# Fitting an antibody to a heavy-metal-associated domain

A protein surface that mixes acidic, basic and aromatic side chains with exposed backbone poses a chemical problem: its polar groups are already satisfied by water, and a binder must compensate for whatever water it displaces. Here that surface belonged to a heavy-metal-associated domain-containing protein from Salinibacter, and the binder was an antibody Fv.

Target: MSQDASGESTTPASFQQVVLRVEGMTCAACPKTVRTSLEGVEGVYSAKATFKPPEAVVRFDPDKVSVEDLTTATKNAGFPSQPKNSS

Starting design: VH: EVQLQESGPSLVKPSQTLSLTCSVTGDSVRRHGASWIRKFPGNKLEYMGYITSRLKTIYHPSLKSRISITRDTSKNQHYLQLSSVTTEDTATYYCANSNLKYWGEGTLVTVSA VL: DIVLTQSPATLSVTPGDSVSLSCRASQSIGDAVHWYQQKSHESPRLLIKYADDLESGIPSRFSGSGSGTDFTLSINSVETEDFGMYFCQQIERKPETFGGGTKLEIK

Modelled complex:
């Protein structure tokens, strides 16, 4: 058995982080509405939204919620979004 | 406002199944799942498991063979079942939401012959 | 499982004192620590997310710091309502484990 190979942990991570590019953020109160819509999603631990850049950083349990659930939540609040590295 | 309340027997005999109910008001169990957490004598907390709004269950590995978390949308309730209990299962049991911001009041369950 | 060790087990203080409570993880968990308060006859209350992110509605006298394996909950000028148990929780890896708690009590 080679000692230079370490087994990668298979223990499930409790959270993932995603950055969403958020459309329609044209007002000072918009980041609060986006944050609140994300915080209402089952499995979200934290959400932070900014106006410049128009983004949300979300930490969530991938066993409880998907990125699609997050983008659906912001869309339903009036702010369509997509993951930044999704192009 | 979301409120959760645990209910069930306060005394259970060894080898029986512990059954608890979490009643939810101010939210729908169809849209949001629930966590179950217990606090042992001596203040040790254990995250027991979770049921999602889509009925996916996530259980603590040490409990996986004995635990079942379910729901009933018509009663707006979640349920915990823990089979084959021993005195080591004596604890205060809480239900909570997914991010552990809203907790029930807790219910003490004693497992004793 | 990741073990969280809280110290001290009990901390006796006078209202107005400032205090720090320690939580140490058995392996690096980045900033993935939440803090809870539990007063007598109450359920736990979420105070801080991800080491330093104060939960909405929690007084600003509470703060958190740390990363990796060493984390601190600080209370600036303890008030009589702050006495009780404090728990840290890691959420880096399942199962999400809790520390054994620190009891903050009146001197």
């Amino acid at each position: 058995m080679s000692q230079d190979a370490s087994g990668e942990s298979t223990t499930p991570a409790s959270f993932q982080q995603v950055v969403l590019r958020v459309e329609g953020m044209t007002c000072a109160a918009c980041p609060k509405t986006v944050r609140t819509s994300l915080e209402g999603v089952e499995g979200v631990y934290s959400a932070k939204a900014t106006f410049k850049p128009p983004e949300a950083v979300v930490r969530f349990d991938p066993d409880k919620v998907s990125v699609e659930d997050l983008t659906t939540a912001t869309k339903n609040a009036g702010f369509p979004s997509q993951p930044k590295n999704s192009s | 406002e979301v409120q959760l309340q645990e209910s069930g027997p306060s005394l259970v005999k060894p080898s029986q199944t512990l059954s608890l109910t979490c009643s939810v008001t101010g939210d729908s169990v169809r849209r949001h799942g629930a966590s179950w957490i217990r606090k042992f004598p001596g203040n040790k907390l254990e995250y027991m498991g979770y049921i999602t709004s889509r009925l996916k269950t996530i259980y603590h590995p040490s409990l996986k063979s004995r635990i079942s978390i379910t729901r009933d949308t018509s009663k707006n309730q979640h349920y915990l079942q823990l089979s084959s209990v021993t005195t080591e299962d004596t604890a205060t049991y809480y239900c909570a939401n997914s991010n552990l911001k809203y907790w029930g009041e807790g219910t003490l369950v004693t497992v004793s012959a | 499982d990741i073990v969280l060790t809280q110290s001290p087990a009990t901390l006796s203080v006078t209202p107005g004192d400032s205090v720090s409570l320690s939580c140490r993880a058995s392996q690096s968990i980045g900033d993935a620590v939440h803090w809870y308060q539990q007063k007598s006859h109450e359920s736990p209350r979420l105070l801080i997310k991800y080491a330093d992110d104060l939960e909405s509605g929690i007084p600003s006298r509470f703060s958190g710091s740390g990363s990796g394996t060493d984390f601190t909950l600080s209370i600036n000028s303890v008030e009589t309502e702050d006495f009780g148990m404090y728990f840290c929780q890691q959420i880096e890896r399942k199962p999400e484990t809790f520390g054994g708690g620190t009891k903050l009590e009146i001197k």

All structures and binding effects below came from computation, not measurement. Residues are numbered sequentially along each chain, without an antibody numbering scheme. Binder residues are marked VH or VL, and unmarked residues belong to the target. Each candidate was compared with its parent, the best design up to that point.

## Candidate 1

VH H32K/R54K/I58R raised the predicted affinity. In CDR-H2, VH I58 had rested against target D63 and K64, whereas arginine formed a salt bridge with D63. VH K32 preserved a hydrogen bond to the G40 backbone, and VH K54 preserved a salt bridge with D69. The added charge pair plausibly helped, although no edit was tested alone. This candidate became the parent.

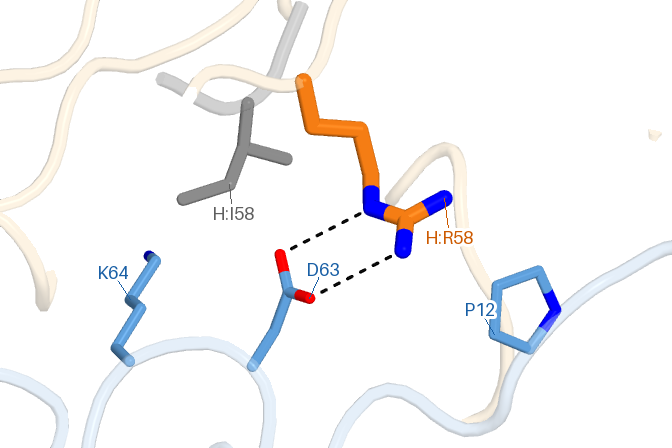
VH I58R is shown with the old side chain gray, the new one orange, and target P12, D63 and K64 blue. The close-ups each come from a single predicted structure, whose polar contacts are dashed; the text goes by what most predictions agree on, which may be fewer bonds.

## Candidate 2

Owing to VH R31K/R58Y and VL D53E, the modelled complex weakened. Tyrosine at VH 58 only grazed D63, giving up the salt bridge, while VL E53 kept the pairing with K48 and VH 31 remained peripheral. The lost charge pair was a likely cost, along with looser packing by VL K94. The parent was retained.

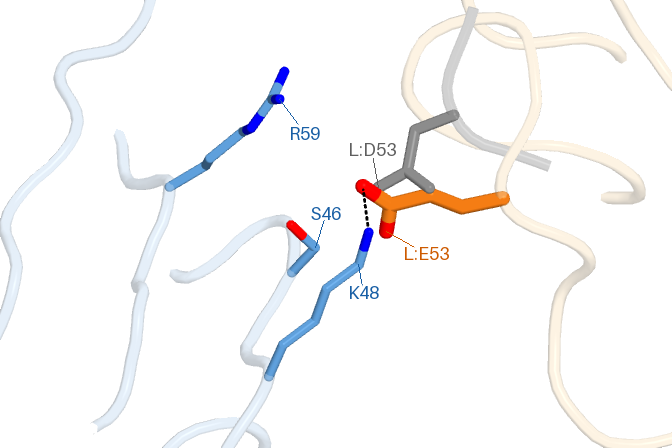
VL D53E is shown with target S46, K48 and R59.

## Candidate 3

The VH Y50D/K56L and VL R93I variant was predicted to lose much of its affinity, and it could not be placed reliably on the target. In the parent, VH Y50 and VH K56 both engaged D63, and VL R93 hydrogen-bonded to the T11 backbone. Removing these donors while placing an acid near D63 probably disfavored the complex. The edits were discarded.

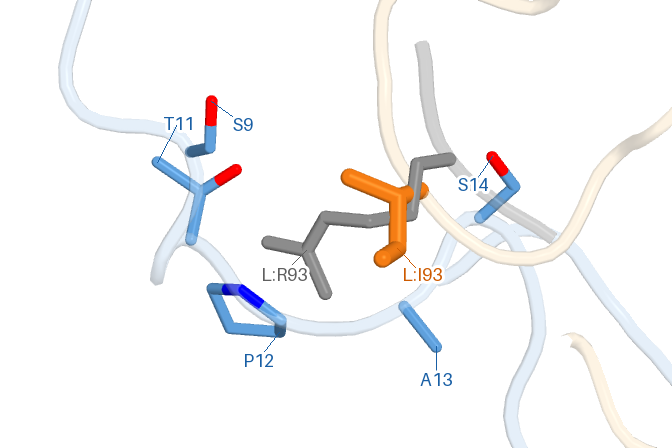
VL R93I is shown with target T11, P12 and S14.

## Candidate 4

In this binder, VH K54D/K56S/R58G sharply reduced predicted binding. The parent's three basic CDR-H2 residues had paired with D69 and D63. Aspartate and glycine made no lasting contact, and serine only brushed D63. This suggested that the acidic patch needed positive charge opposite it, without showing which position mattered most. The parent stood.

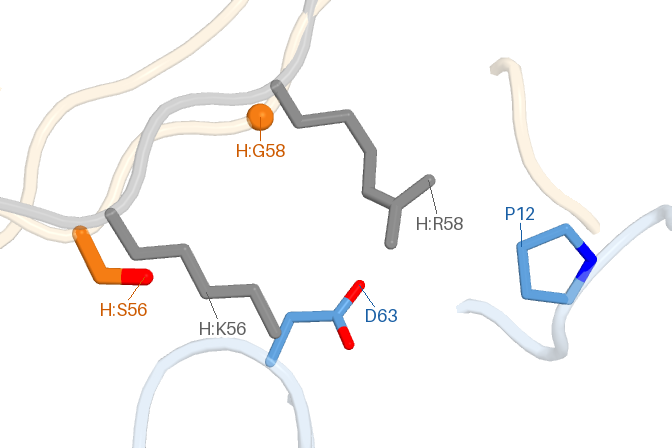
VH K56S/R58G is shown with target P12 and D63.

## Candidate 5

Computed binding after VH S53G/R58T and VL D31S was worse than that of the parent. Glycine at VH 53 lost the hydrogen bonds to E42, and serine at VL 31, in CDR-L1, lost the salt bridge with R59. VH T58 still reached D63, but through a hydrogen bond in place of a charge pair. Any of these losses could have contributed, and no edit was kept.

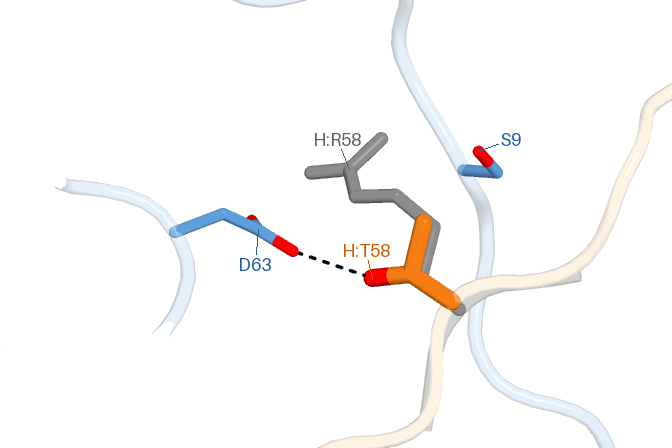
VH R58T is shown with target S9 and D63, the old binder laid onto the new pose.

## Candidate 6

When it came to VH K32R and VL D53E/E96P, predicted binding got worse. VH R32 kept the bond to G40, and VL E53 added one to S46. Proline at VL 96 removed an acid from beside D61 but sacrificed a hydrogen bond to S14. Nearby bonds to the T11 and P12 backbone also vanished, so proline may have disturbed CDR-L3. The parent was retained.

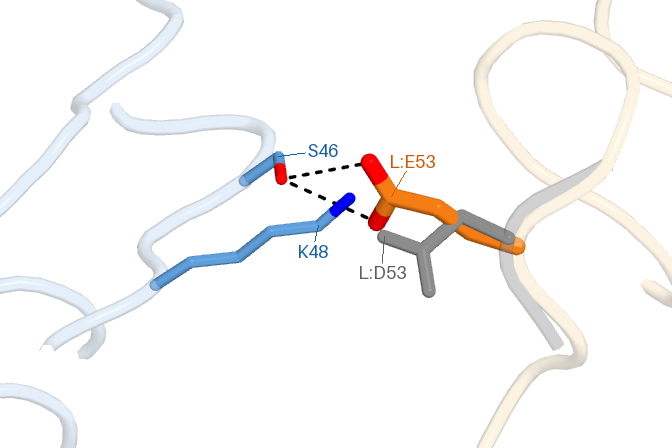
VL D53E is shown with target S46 and K48.

## Candidate 7

VH N99Y with VL H34I/K94Q greatly lowered the expected affinity, leaving no trustworthy model of the complex. In the parent, VH N99 bonded to the V44 backbone and VL H34 lay against Y45. VL K94, in CDR-L3, ran along P12, S14 and D63 and paired with D61. Glutamine could not supply that charge, although the other edits might also have been responsible. All were dropped.

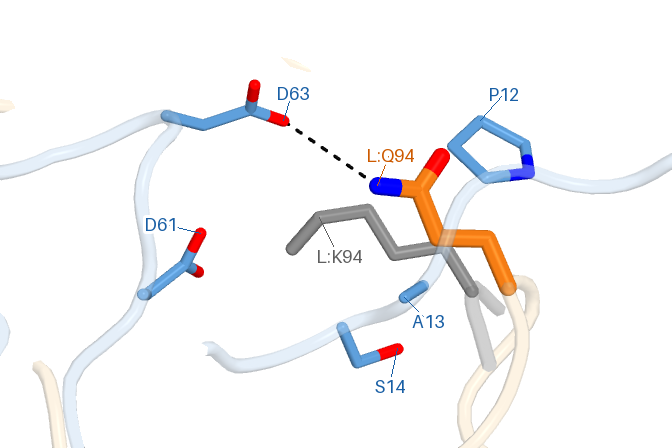
VL K94Q is shown with target P12, S14, D61 and D63.

## Candidate 8

Owing to VH G33A and VL R93K/K94S, the complex was predicted to weaken severely, and its geometry became uncertain. VH G33, in CDR-H1, had bonded to E42 through its backbone, where even an added methyl group might crowd the fit. The VL edits altered both basic residues lying along T11 to S14, with serine presumably too short to replace lysine. The parent stood.

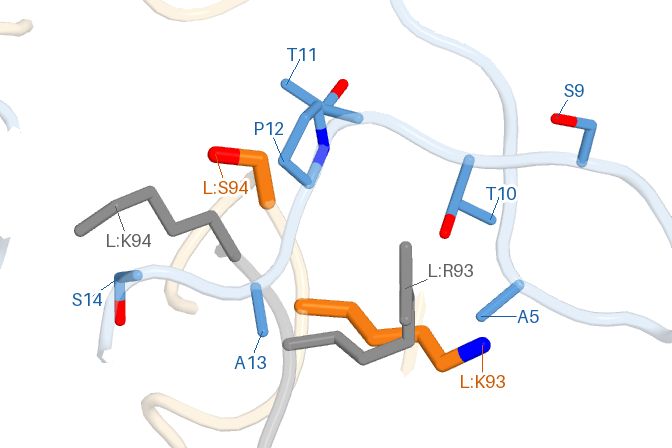
VL R93K/K94S is shown with target T11, P12, A13 and S14.

## Candidate 9

The VH Y50S and VL D53E/K94A variant suffered a large loss of computed affinity and had no dependable bound arrangement. VH Y50 had covered D63 and K64, and VL K94 had reached D61. Shortening both probably stripped support from one target loop, a likelier cause than the charge-preserving edit at VL 53. The candidate was set aside.

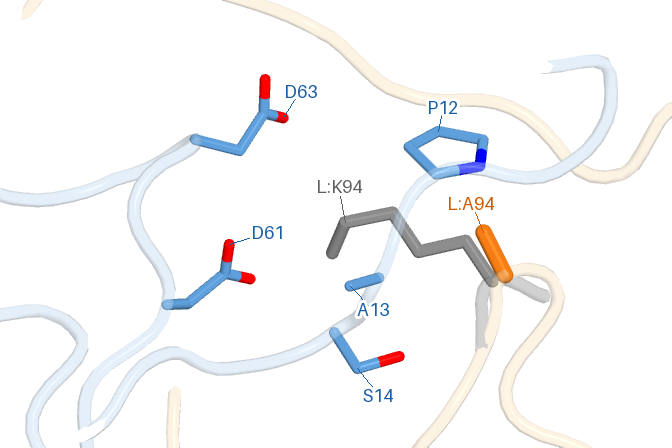
VL K94A, laid onto the parent's pose, is shown with target P12, S14, D61 and D63.

## Candidate 10

In this binder, VH G33L/Y50V with VL E96D strongly reduced predicted binding. No convincing complex emerged, so only the old contacts offered clues. Leucine added bulk where the backbone had met E42, valine lacked the hydroxyl that had bonded to D63, and the shorter aspartate may have fallen short of S14. The parent was retained.

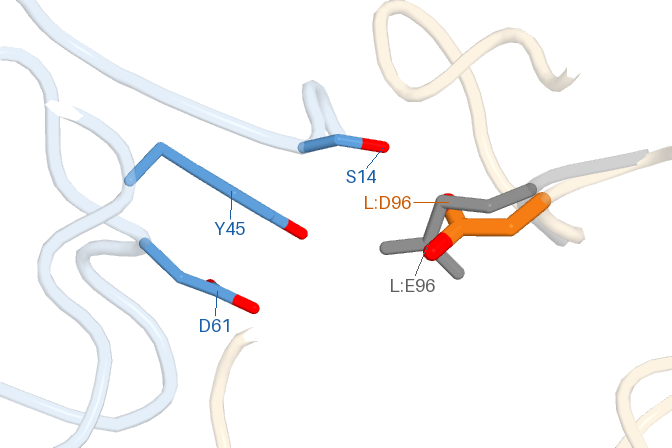
VL E96D, laid onto the parent's pose, is shown with target S14, Y45 and D61.

## Candidate 11

Expected binding after VH S98R and VL K49L/I91S was far worse than that of the parent, and the binder's placement was unresolved. The backbone of VH S98, in CDR-H3, had bonded to K64, so arginine may have brought like charges together. The VL edits removed side chains that had bonded to or leaned on Y45. None was carried forward.

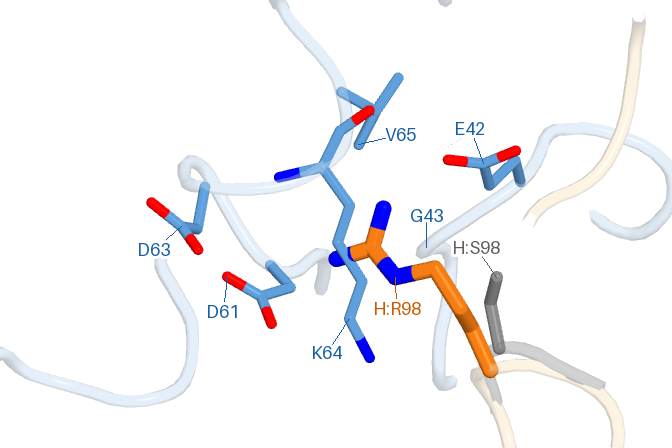
VH S98R, laid onto the parent's pose, is shown with target E42, D61, D63 and K64.

## Candidate 12

With VH R31Y/K56V and VL Y50V, predicted binding got better. VH Y31 only skirted E42, as arginine had, and VH V56 gave up a salt bridge with D63. In CDR-L2, VL V50 still touched F15 and R59 but no longer Y45 or S46. These contacts, mostly losses, did not explain the gain, although they showed that the charge at VH 56 could be spared here. This candidate became the parent.

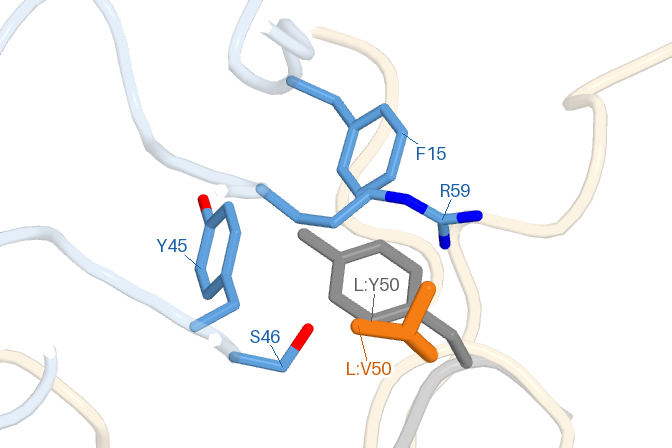
VL Y50V is shown with target F15, Y45, S46 and R59.

## Candidate 13

VH V56K/S98L with VL D53E raised the modelled affinity. The restored VH K56 regained its salt bridge with D63. VH L98 gave up serine's hydrogen bond to E42 but lay against both E42 and K64, whose methylene groups can accommodate a nonpolar neighbor. The longer VL E53 kept K48 and also reached S46 and R59. Because VL D53E had appeared in three poorer candidates, any benefit was either conditional or previously outweighed. All three edits entered the new parent.

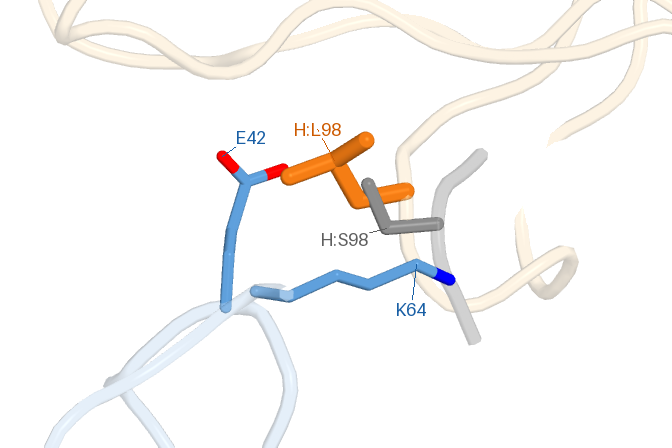
VH S98L is shown with target E42 and K64.

## Candidate 14

Owing to VH Y31F/N97W and VL E53P, the computed complex weakened. Proline touched K48 but could not reproduce the salt bridges with K48 and R59 or the hydrogen bond to S46. Neither VH position made much contact before or after, although neighboring VH L98 lost contacts with E42 and K64. Either region might have accounted for the decline, and the parent stood.

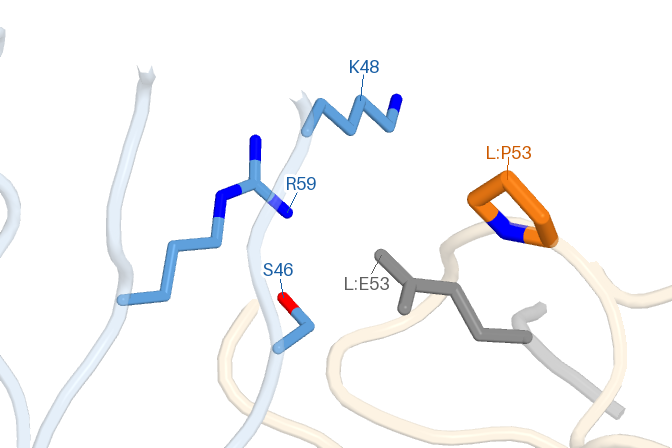
VL E53P is shown with target S46, K48 and R59.

## Candidate 15

The VH Y50E/L98D and VL I91K variant was predicted to lose a great deal of affinity. VH E50 paired with K64 but sat near acidic D61, while VH D98 put negative charge where leucine had met E42. VL K91 kept S14 and Y45 but lost F15. The binder shifted, and salt bridges from VH K54 and VH K56 broke. Repulsion between acids was a plausible cause, and the edits were rejected.

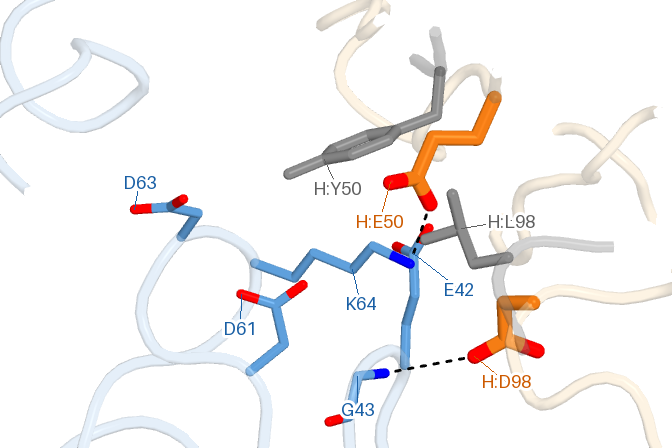
VH Y50E/L98D is shown with target E42, G43, D61, D63 and K64.

## Candidate 16

In this binder, VH K56R with VL V50Y/K94V greatly reduced predicted binding, and no reliable complex was obtained. Arginine preserved the charge that had faced D63, and VL Y50 had been accommodated in earlier parents. Suspicion therefore fell on valine at VL 94, which lacked lysine's reach and charge for S14 and D61, although that edit was not isolated. The parent was retained.

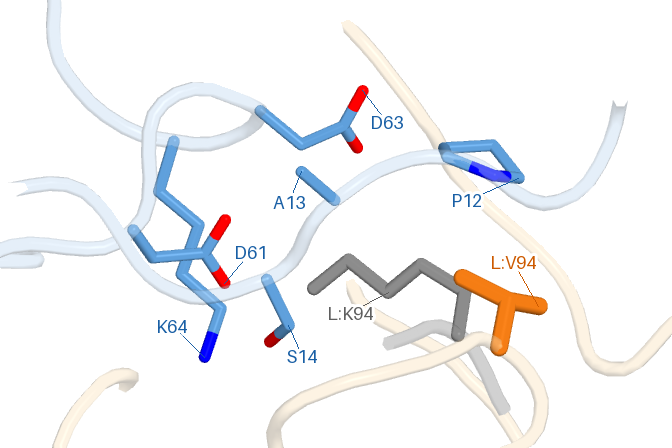
VL K94V, laid onto the parent's pose, is shown with target P12, S14, D61, D63 and K64.

## The resulting design

Candidate 13 was the best overall, with predicted binding far better than at the start and a confidently modelled interface. It carried VH R31Y/H32K/R54K/I58R/S98L and VL Y50V/D53E.

Final design: VH: EVQLQESGPSLVKPSQTLSLTCSVTGDSVRYKGASWIRKFPGNKLEYMGYITSKLKTRYHPSLKSRISITRDTSKNQHYLQLSSVTTEDTATYYCANLNLKYWGEGTLVTVSA VL: DIVLTQSPATLSVTPGDSVSLSCRASQSIGDAVHWYQQKSHESPRLLIKVADELESGIPSRFSGSGSGTDFTLSINSVETEDFGMYFCQQIERKPETFGGGTKLEIK

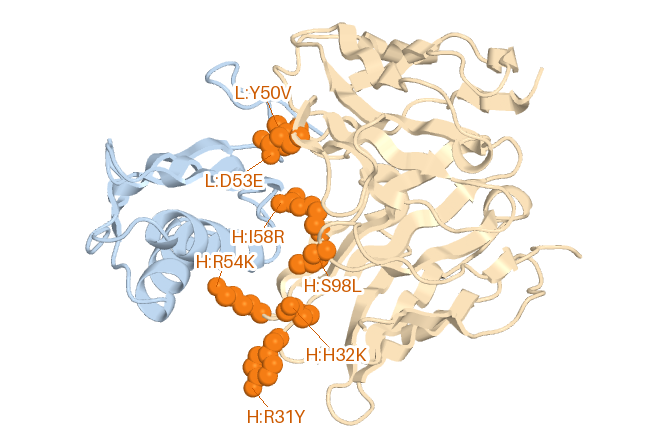
The whole final complex is shown with the target pale blue, the binder pale orange, and side chains that differ from the start as orange spheres.

## What this target wants from a binder

Because the edits came in groups, preferences at single positions remained inferences. The predictions favored positive charge facing the target's acids: VL K94 at D61, VH R58 at D63 and VH K54 at D69. VH K56 also paired with D63 but was dispensable in one improved candidate. Opposite the basic K48 and R59, the favored residues were acidic, namely VL E53 and VL D31.

Packing complemented these charges. The favored design placed an aromatic hydrogen-bond donor, VH Y50, at D63 and K64, and aliphatic VH L98 against E42 and K64. VL A32, VL H34, VL V50 and VL I91 together covered F15 and Y45, while CDR-L3 hydrogen-bonded along T11 to S14.

The predictions argued most consistently against replacing VL K94 or VH Y50, since every candidate that did so fared far worse. They also disfavored enlarging VH G33, putting proline at VL 53 or VL 96, and adding acids near E42, D61, D63 or D69.